Editing a minibinder against a Chitinophaga pentapeptide repeat protein

The target is a pentapeptide repeat-containing protein from Chitinophaga.

Target sequence: MNLSEFLLHYKKGQRHFIELDLDDHEFHELDLSNAVFEKCYFHSTSWVRSYLQNTRFQNCSLKCADFRNTDLTNAAIQDCLVDRIAFKGASIKNFVFIGNDFYGVTVGQNDFDDNFKDEDWK

Starting minibinder sequence: MKIITKEELQKVNRKILNEVKKAKEYTVISNALGDEPTAKNKYQVIFLIAEVYEEALEQGIPLNFEILDEDGEVLYSFDAENYN

Folding the sequences together gives this model.
Amino acid sequence: MNLSEFLLHYKKGQRHFIELDLDDHEFHELDLSNAVFEKCYFHSTSWVRSYLQNTRFQNCSLKCADFRNTDLTNAAIQDCLVDRIAFKGASIKNFVFIGNDFYGVTVGQNDFDDNFKDEDWK
Amino acid sequence: MKIITKEELQKVNRKILNEVKKAKEYTVISNALGDEPTAKNKYQVIFLIAEVYEEALEQGIPLNFEILDEDGEVLYSFDAENYN
């Protein structure tokens, strides 16, 4: 499923997406709220200024993913690969960050609150 | 020459997060690097060590590095010749 097909399915009401491969894609300023992404490949993706309220990423690769200035209210990133992930400026009310892998180290909510929430790798 | 596996590096990264004290700035030094890059936090240190690892593999030398604080005090030392 390419980006155009994904967006069409979302517009038609689909919310659960499994094994998408959308590496290197930009999802800027999109409303992708209430989605569940399972086992998806999102290497080097950009979600800047998107609305991801209540969206869950489960068992995804989010290496080098950019969530700066994203609305992650009530969202979750769980059991994902998160090498070099960025969140600076994101809305993070009730955001869940648990069981993620950062260069082979399991990182969770404490690591998010202490560091990842403000990280832009600059 | 001892070659550190990716899984062994992951264990080292866990030790760094757990054992290296907080500092205002970190410097990573290694025989694999021609400069002394800096980091603002331990997560950026781990990113730099991943790059040192790849550079050491490319050069065919054993992985080694030190992590220094802002005053030049050694916070952590790793040498593959002494690993295990």

All structures and binding effects described here are computed predictions, and none has been measured.

The first step, Y43F in the binder's second helix, is predicted to improve binding greatly. Tyr43 lies among the target's Phe102, Asp111, Asn115 and Phe116 and hydrogen-bonds to Asp111. Phenylalanine gives up that bond, keeps the same neighbours and also reaches the target's Val107. Elsewhere, binder Gln10 gains contact with target Tyr103, while binder Arg14 and Gln44 lose touch with target Val105 and Trp121, respectively. The likely reading is that this largely hydrophobic patch suits a plain ring better than one whose hydroxyl has to shed water. The Phe43 design becomes the incumbent.

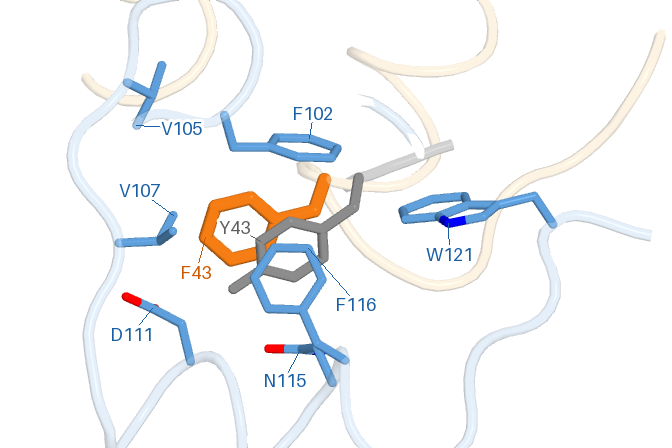
The Y43F edit, with the old side chain in gray, the new one in orange and target residues including Phe102, Val107, Asp111, Asn115 and Phe116 in blue. Here and below, any dashes link polar atoms that lie close in one sampled model; the text follows the consensus of the predictions, so the two can differ.

N13F, in the first helix, is predicted to be deleterious relative to this incumbent. Binder Asn13 hydrogen-bonds to the backbone of target Tyr103. Phenylalanine can lean against Tyr103 but cannot make that bond, and binder Gln10 loses its contact with the same tyrosine. Binder Gln44 gains packing against target Glu119 and Trp121, apparently too little to compensate, so Asn13 stays.

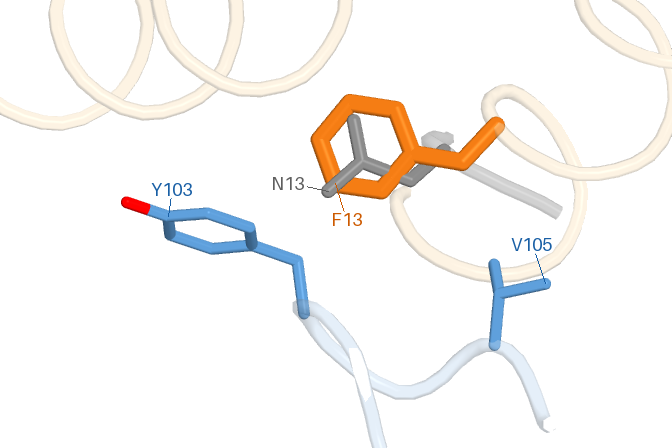
The N13F edit beside target Tyr103 and Val105.

The next step, A50Y in the second helix, is predicted to impair binding severely. Both alanine and tyrosine touch target Tyr103, and after the edit binder Phe47 does too. The first helix, however, lets go of that residue: the Gln10 contact and the Asn13 hydrogen bond both disappear. This suggests that the larger side chain disturbs how Tyr103 sits against the two helices. Ala50 is kept.

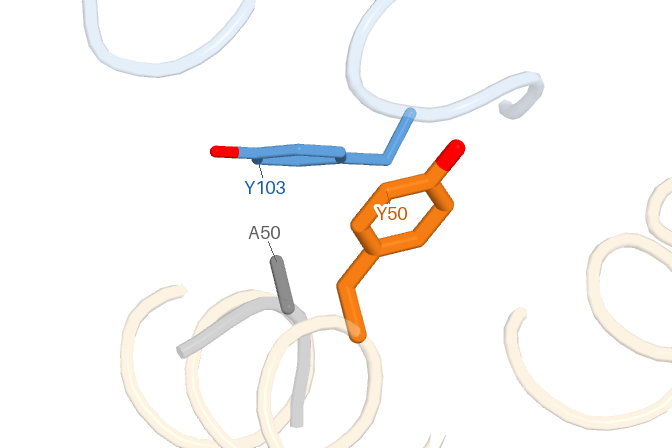
The A50Y edit with target Tyr103.

Q10I, in the first helix, is predicted to be deleterious. Binder Gln10 lies across target Tyr103 and Gly104, whereas isoleucine retains only Gly104. A shorter side chain that branches close to the backbone may follow this target loop less well than a flexible, polar glutamine. The incumbent stands.

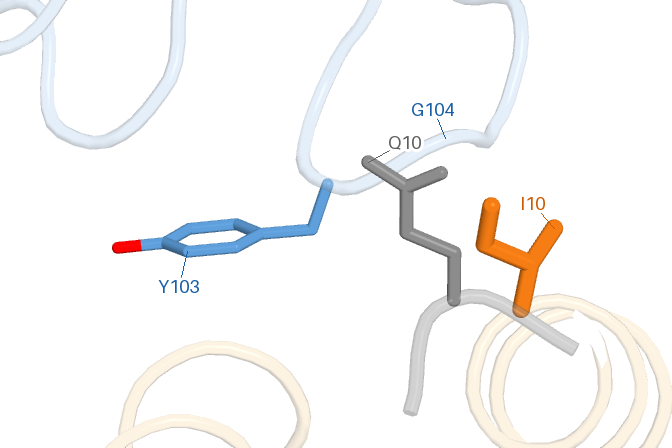
The Q10I edit next to target Tyr103 and Gly104.

For N82K, the predicted effect is neutral. The position lies in a loop near the binder's C-terminus, where neither asparagine nor lysine makes a lasting contact with the target. The added charge has no evident partner, and the edit is not carried forward.

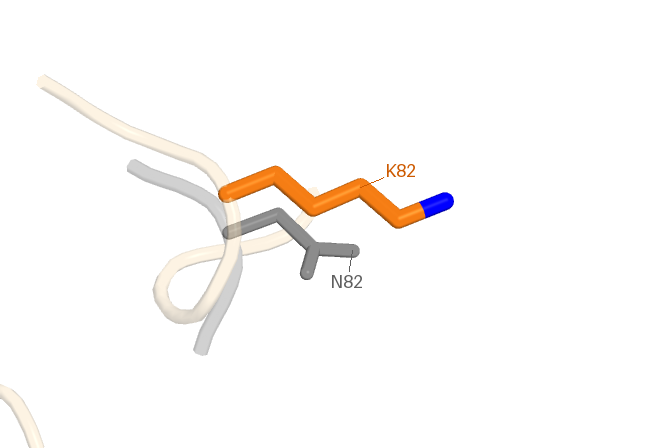
The N82K edit, with no target residue close enough to be drawn.

A80P is also predicted to be neutral. Proline restricts the backbone, but this binder loop position has no persistent contact with the target before or after the edit, so any stiffening seems to matter little at the interface. Ala80 remains.

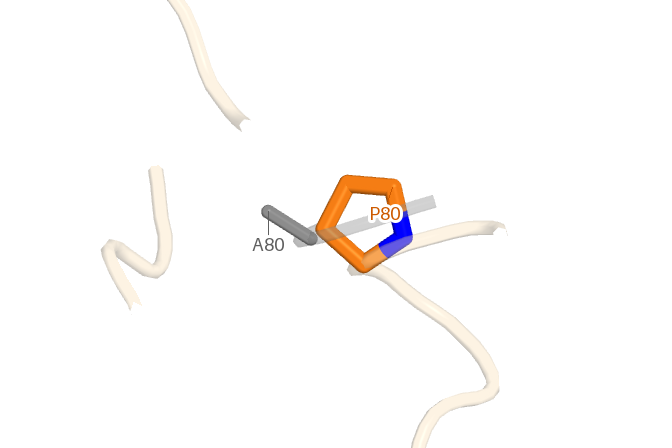
The A80P edit, with no target residue near enough to appear.

Back in the first helix, Q10L is predicted to impair binding. Leucine preserves the contacts with target Tyr103 and Gly104, and binder Asn41 even gains a hydrogen bond to target Asn115, so the contacts do not explain the result. Since isoleucine and leucine both fall short, losing Tyr103 cannot be the whole story at this position, and glutamine's polarity or flexibility may be what counts. Gln10 is retained.

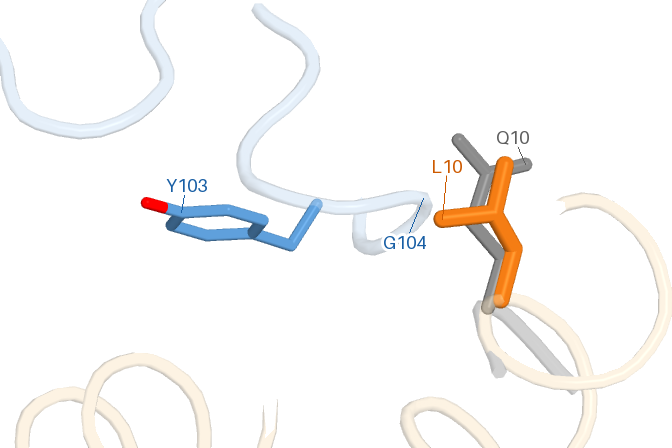
The Q10L edit alongside target Tyr103 and Gly104.

N13V is predicted to be strongly deleterious. The edited binder cannot be placed reliably on the target, which leaves no new contacts to interpret. Like phenylalanine, valine lacks the amide that bonds to the backbone of target Tyr103, a plausible cause common to both results. Its poor fit to helical geometry may add to the cost, and the edit is dropped.

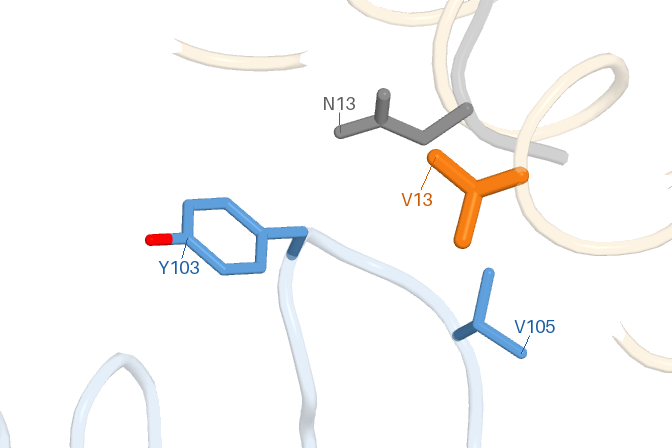
The N13V edit with target Tyr103 and Val105.

The step F47D, in the second helix, is predicted to be neutral. In the incumbent, Phe47 rests against target Arg84 and Trp121. Aspartate keeps both neighbours, forms a salt bridge with Arg84, and touches and hydrogen-bonds to target Tyr103. Binder Gln44 also picks up Trp121, while binder Gln10 loses Tyr103. The new polar interactions may roughly repay the loss of the ring and the cost of desolvating a carboxylate. With no net gain, Phe47 stays.

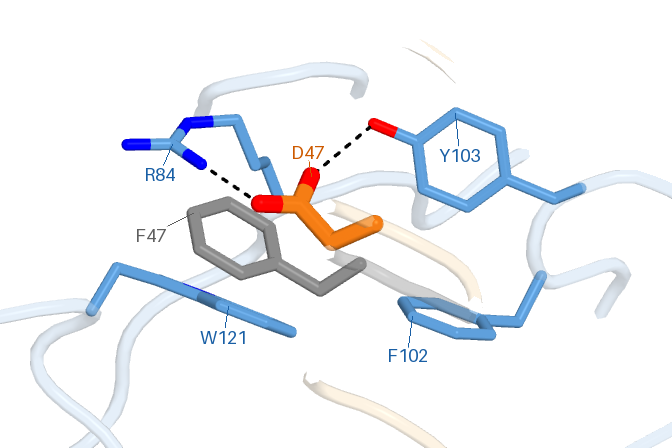
The F47D edit among target Arg84, Phe102, Tyr103 and Trp121.

I46T is predicted to impair binding sharply. From the second helix, binder Ile46 sits against target Phe102 and Tyr103, while the threonine variant yields no trustworthy bound arrangement. Threonine has the same branching but is smaller and carries a hydroxyl, so the inference is that these aromatic residues need a substantial nonpolar partner. The incumbent keeps Ile46.

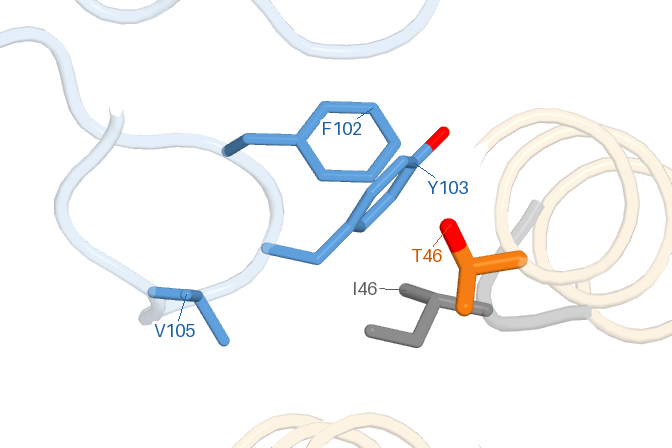
The I46T edit near target Phe102, Tyr103 and Val105.

F43T is predicted to be highly deleterious. Of the target residues around binder Phe43, threonine reaches only Asp111, abandoning Phe102, Val107, Asn115 and Phe116. The binder shifts on the target: its Leu9 meets Tyr103, and its Phe47 leaves Arg84 for Phe102 and Asn115. Binder Gln44 loses its hydrogen bond to target Glu119, and binder Ile46 parts from Tyr103. An aromatic ring at position 43 thus appears to anchor the whole arrangement, and Phe43 is kept.

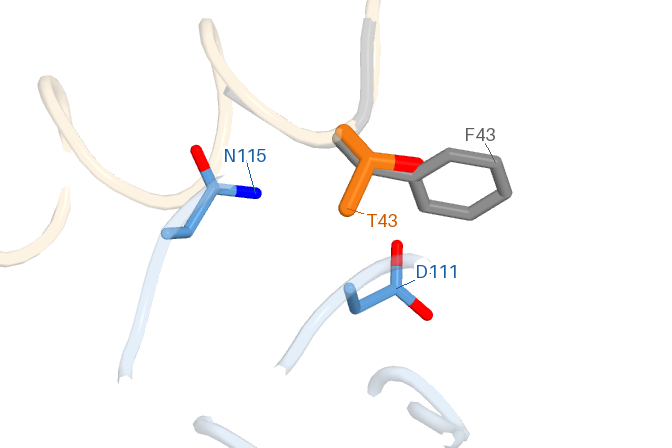
The F43T edit with target Asp111 and Asn115, the old binder laid onto the new pose.

E51A, in the second helix, is predicted to impair binding. Neither side chain holds a consistent contact with the target, and the only change is a new hydrogen bond from binder Asn41 to target Asn115, so the contacts offer no explanation. Losing a longer-range attraction to the nearby target Arg84 is one possibility. Glu51 remains in place.

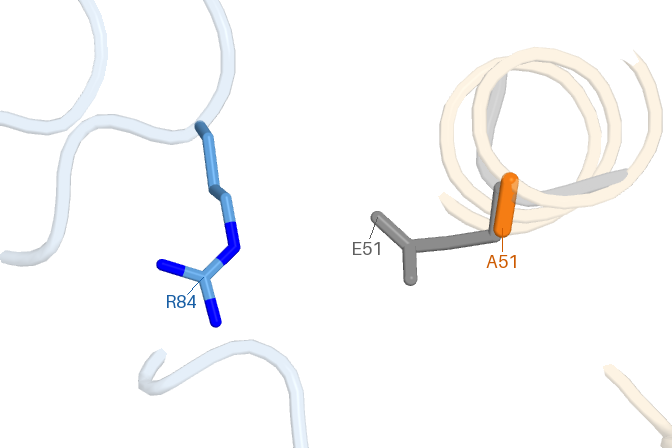
The E51A edit and target Arg84.

The prediction for F47W is that it is deleterious. Tryptophan meets the same target residues as phenylalanine, Arg84 and Trp121, and gains no new partner. The contacts alone do not account for the decline, though the larger ring may be harder to accommodate. The incumbent is unchanged.

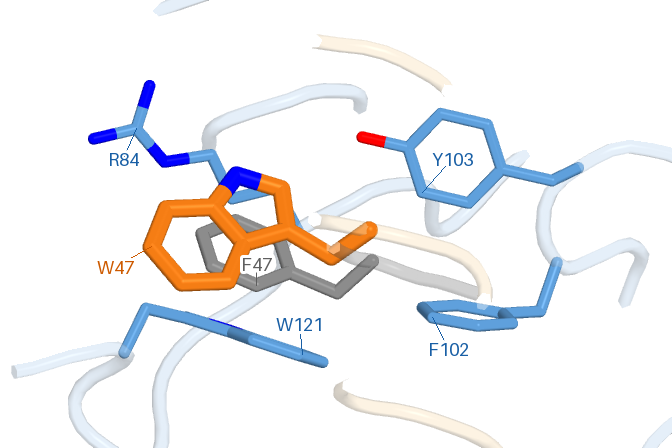
The F47W edit with target Arg84, Phe102, Tyr103 and Trp121.

At the same position, F47R is predicted to impair binding severely. Arginine lies against target Tyr103 and Trp121, but it loses the packing with target Arg84 and brings a positive charge close to it. Because aspartate is tolerated here, repulsion is a likelier cause than the loss of the ring alone. The edit is set aside.

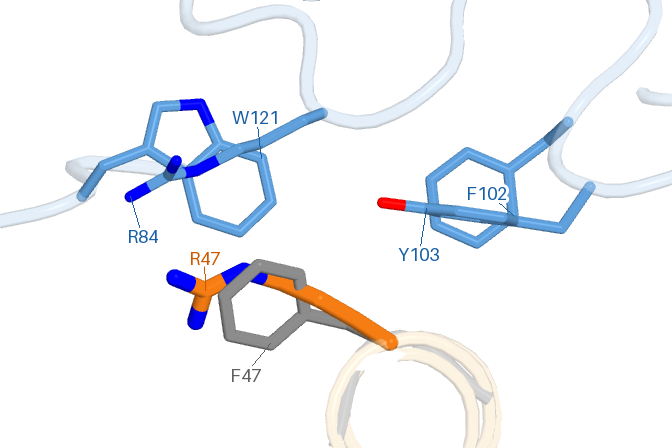
The F47R edit beside target Arg84, Phe102, Tyr103 and Trp121.

F47K, too, is predicted to be strongly deleterious. Lysine touches target Arg84, Tyr103 and Trp121, while binder Gln10 slips away from Tyr103. The new side chain finds neighbours readily enough, but again puts a positive charge beside Arg84. Such similar results from two differently shaped cations strengthen the electrostatic interpretation, and Phe47 stays.

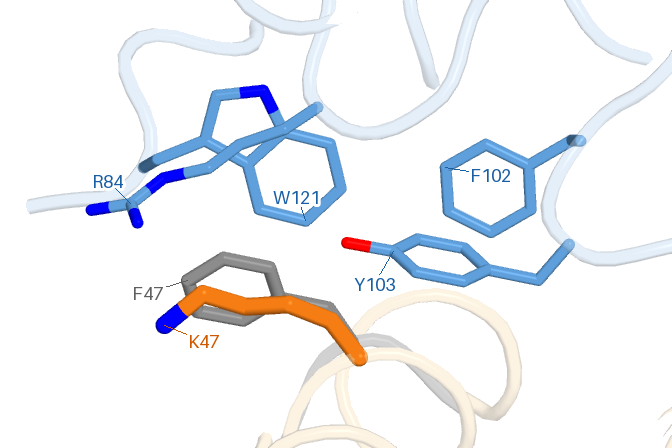
The F47K edit near target Arg84, Phe102, Tyr103 and Trp121.

The step A50V is predicted to impair binding greatly. Valine still touches target Tyr103, and binder Phe47 and Arg14 gain contacts with target Tyr103 and Val105, respectively. Yet binder Gln10 and Asn13 lose their hold on Tyr103, just as they do with tyrosine at position 50. Even two extra methyl groups seem to be more than this spot accepts, so the edit is discarded.

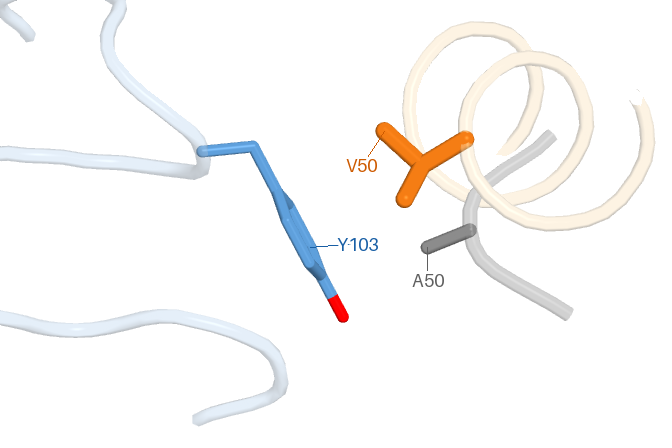
The A50V edit next to target Tyr103.

A50W is likewise predicted to be highly deleterious. Tryptophan and binder Phe47 both contact target Tyr103, and once more the binder loses the Gln10 contact and the Asn13 hydrogen bond. The same pattern with an aliphatic and two aromatic replacements points to size: alanine probably leaves Tyr103 the room it needs to engage the first helix. Ala50 is retained.

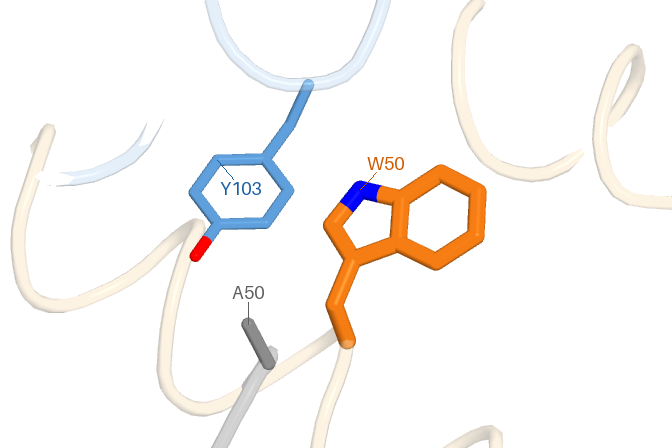
The A50W edit beside target Tyr103.

In the first helix, R14M is predicted to be deleterious. Binder Arg14 hydrogen-bonds to the backbone of target Gly104. Methionine exchanges that bond for nonpolar contact with target Val105, and binder Gln10 loses target Tyr103. As at position 13, packing seems a poor substitute for a hydrogen bond to the backbone of this loop. Arg14 stays.

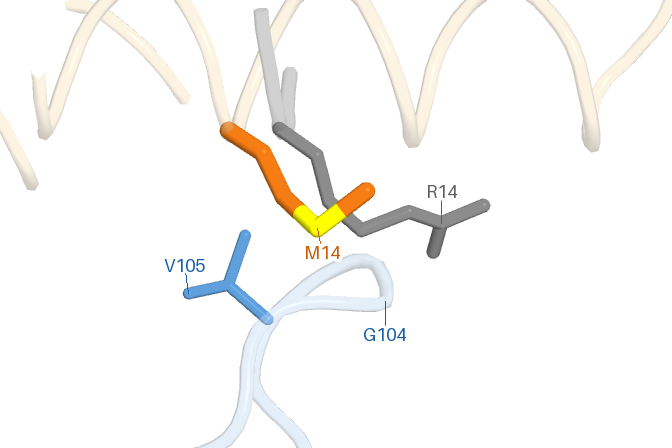
The R14M edit with target Gly104 and Val105.

L17E, a turn further along the first helix, is predicted to be beneficial. Leucine and glutamate both lie against target Val105, and no new hydrogen bond or salt bridge appears, so the contacts leave the gain unexplained. Glutamate's methylene groups may preserve the packing while its carboxylate faces water or interacts favourably with basic residues on its own helix. The edit is carried forward into a new incumbent.

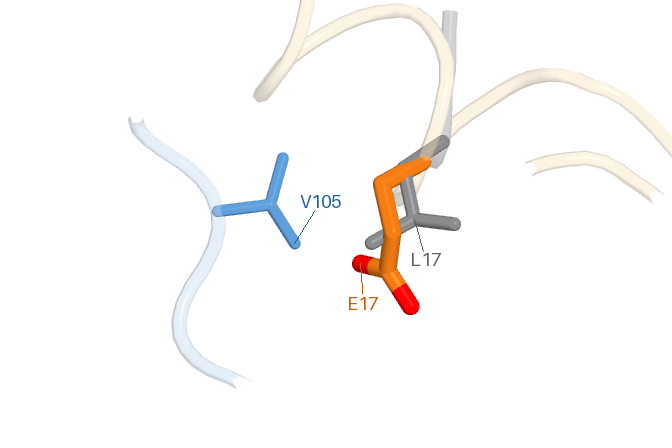
The L17E edit alongside target Val105.

The best design overall combines Y43F and L17E. It is predicted to bind far better than the starting design, and its interface is modelled with confidence.

Final sequence: MKIITKEELQKVNRKIENEVKKAKEYTVISNALGDEPTAKNKFQVIFLIAEVYEEALEQGIPLNFEILDEDGEVLYSFDAENYN

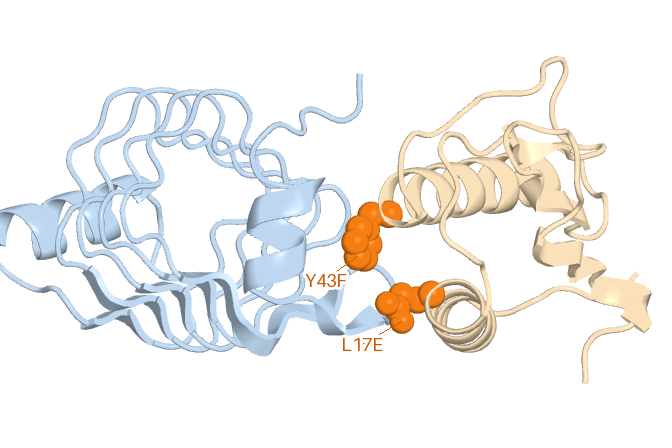
The whole final complex, with the target in pale blue, the binder in pale orange and the side chains changed by L17E and Y43F as orange spheres.

Against this target, the predictions favor a hydrophobic anchor on the binder's second helix. Position 43 does best as phenylalanine, set among target Phe102, Val107, Asp111, Asn115 and Phe116, with tyrosine and threonine both far behind. Position 46 calls for a nonpolar side chain such as isoleucine against target Phe102 and Tyr103, and position 50 for one as small as alanine. Position 47 accepts phenylalanine or aspartate beside target Arg84 and Trp121. Glutamate is preferred to alanine at 51, and binder Gln44 supplies a hydrogen bond to target Glu119, though no edit tests it directly.

On the first helix, the predictions favor polar side chains: glutamine at 10 along target Tyr103 and Gly104, asparagine at 13 and arginine at 14 to bond to the backbone of that loop, and glutamate at 17 beside target Val105. They argue against trading those backbone hydrogen bonds for hydrophobic contact, putting a small polar residue at 43 or 46, adding bulk at 47 or 50, and placing a positive charge next to the target's Arg84.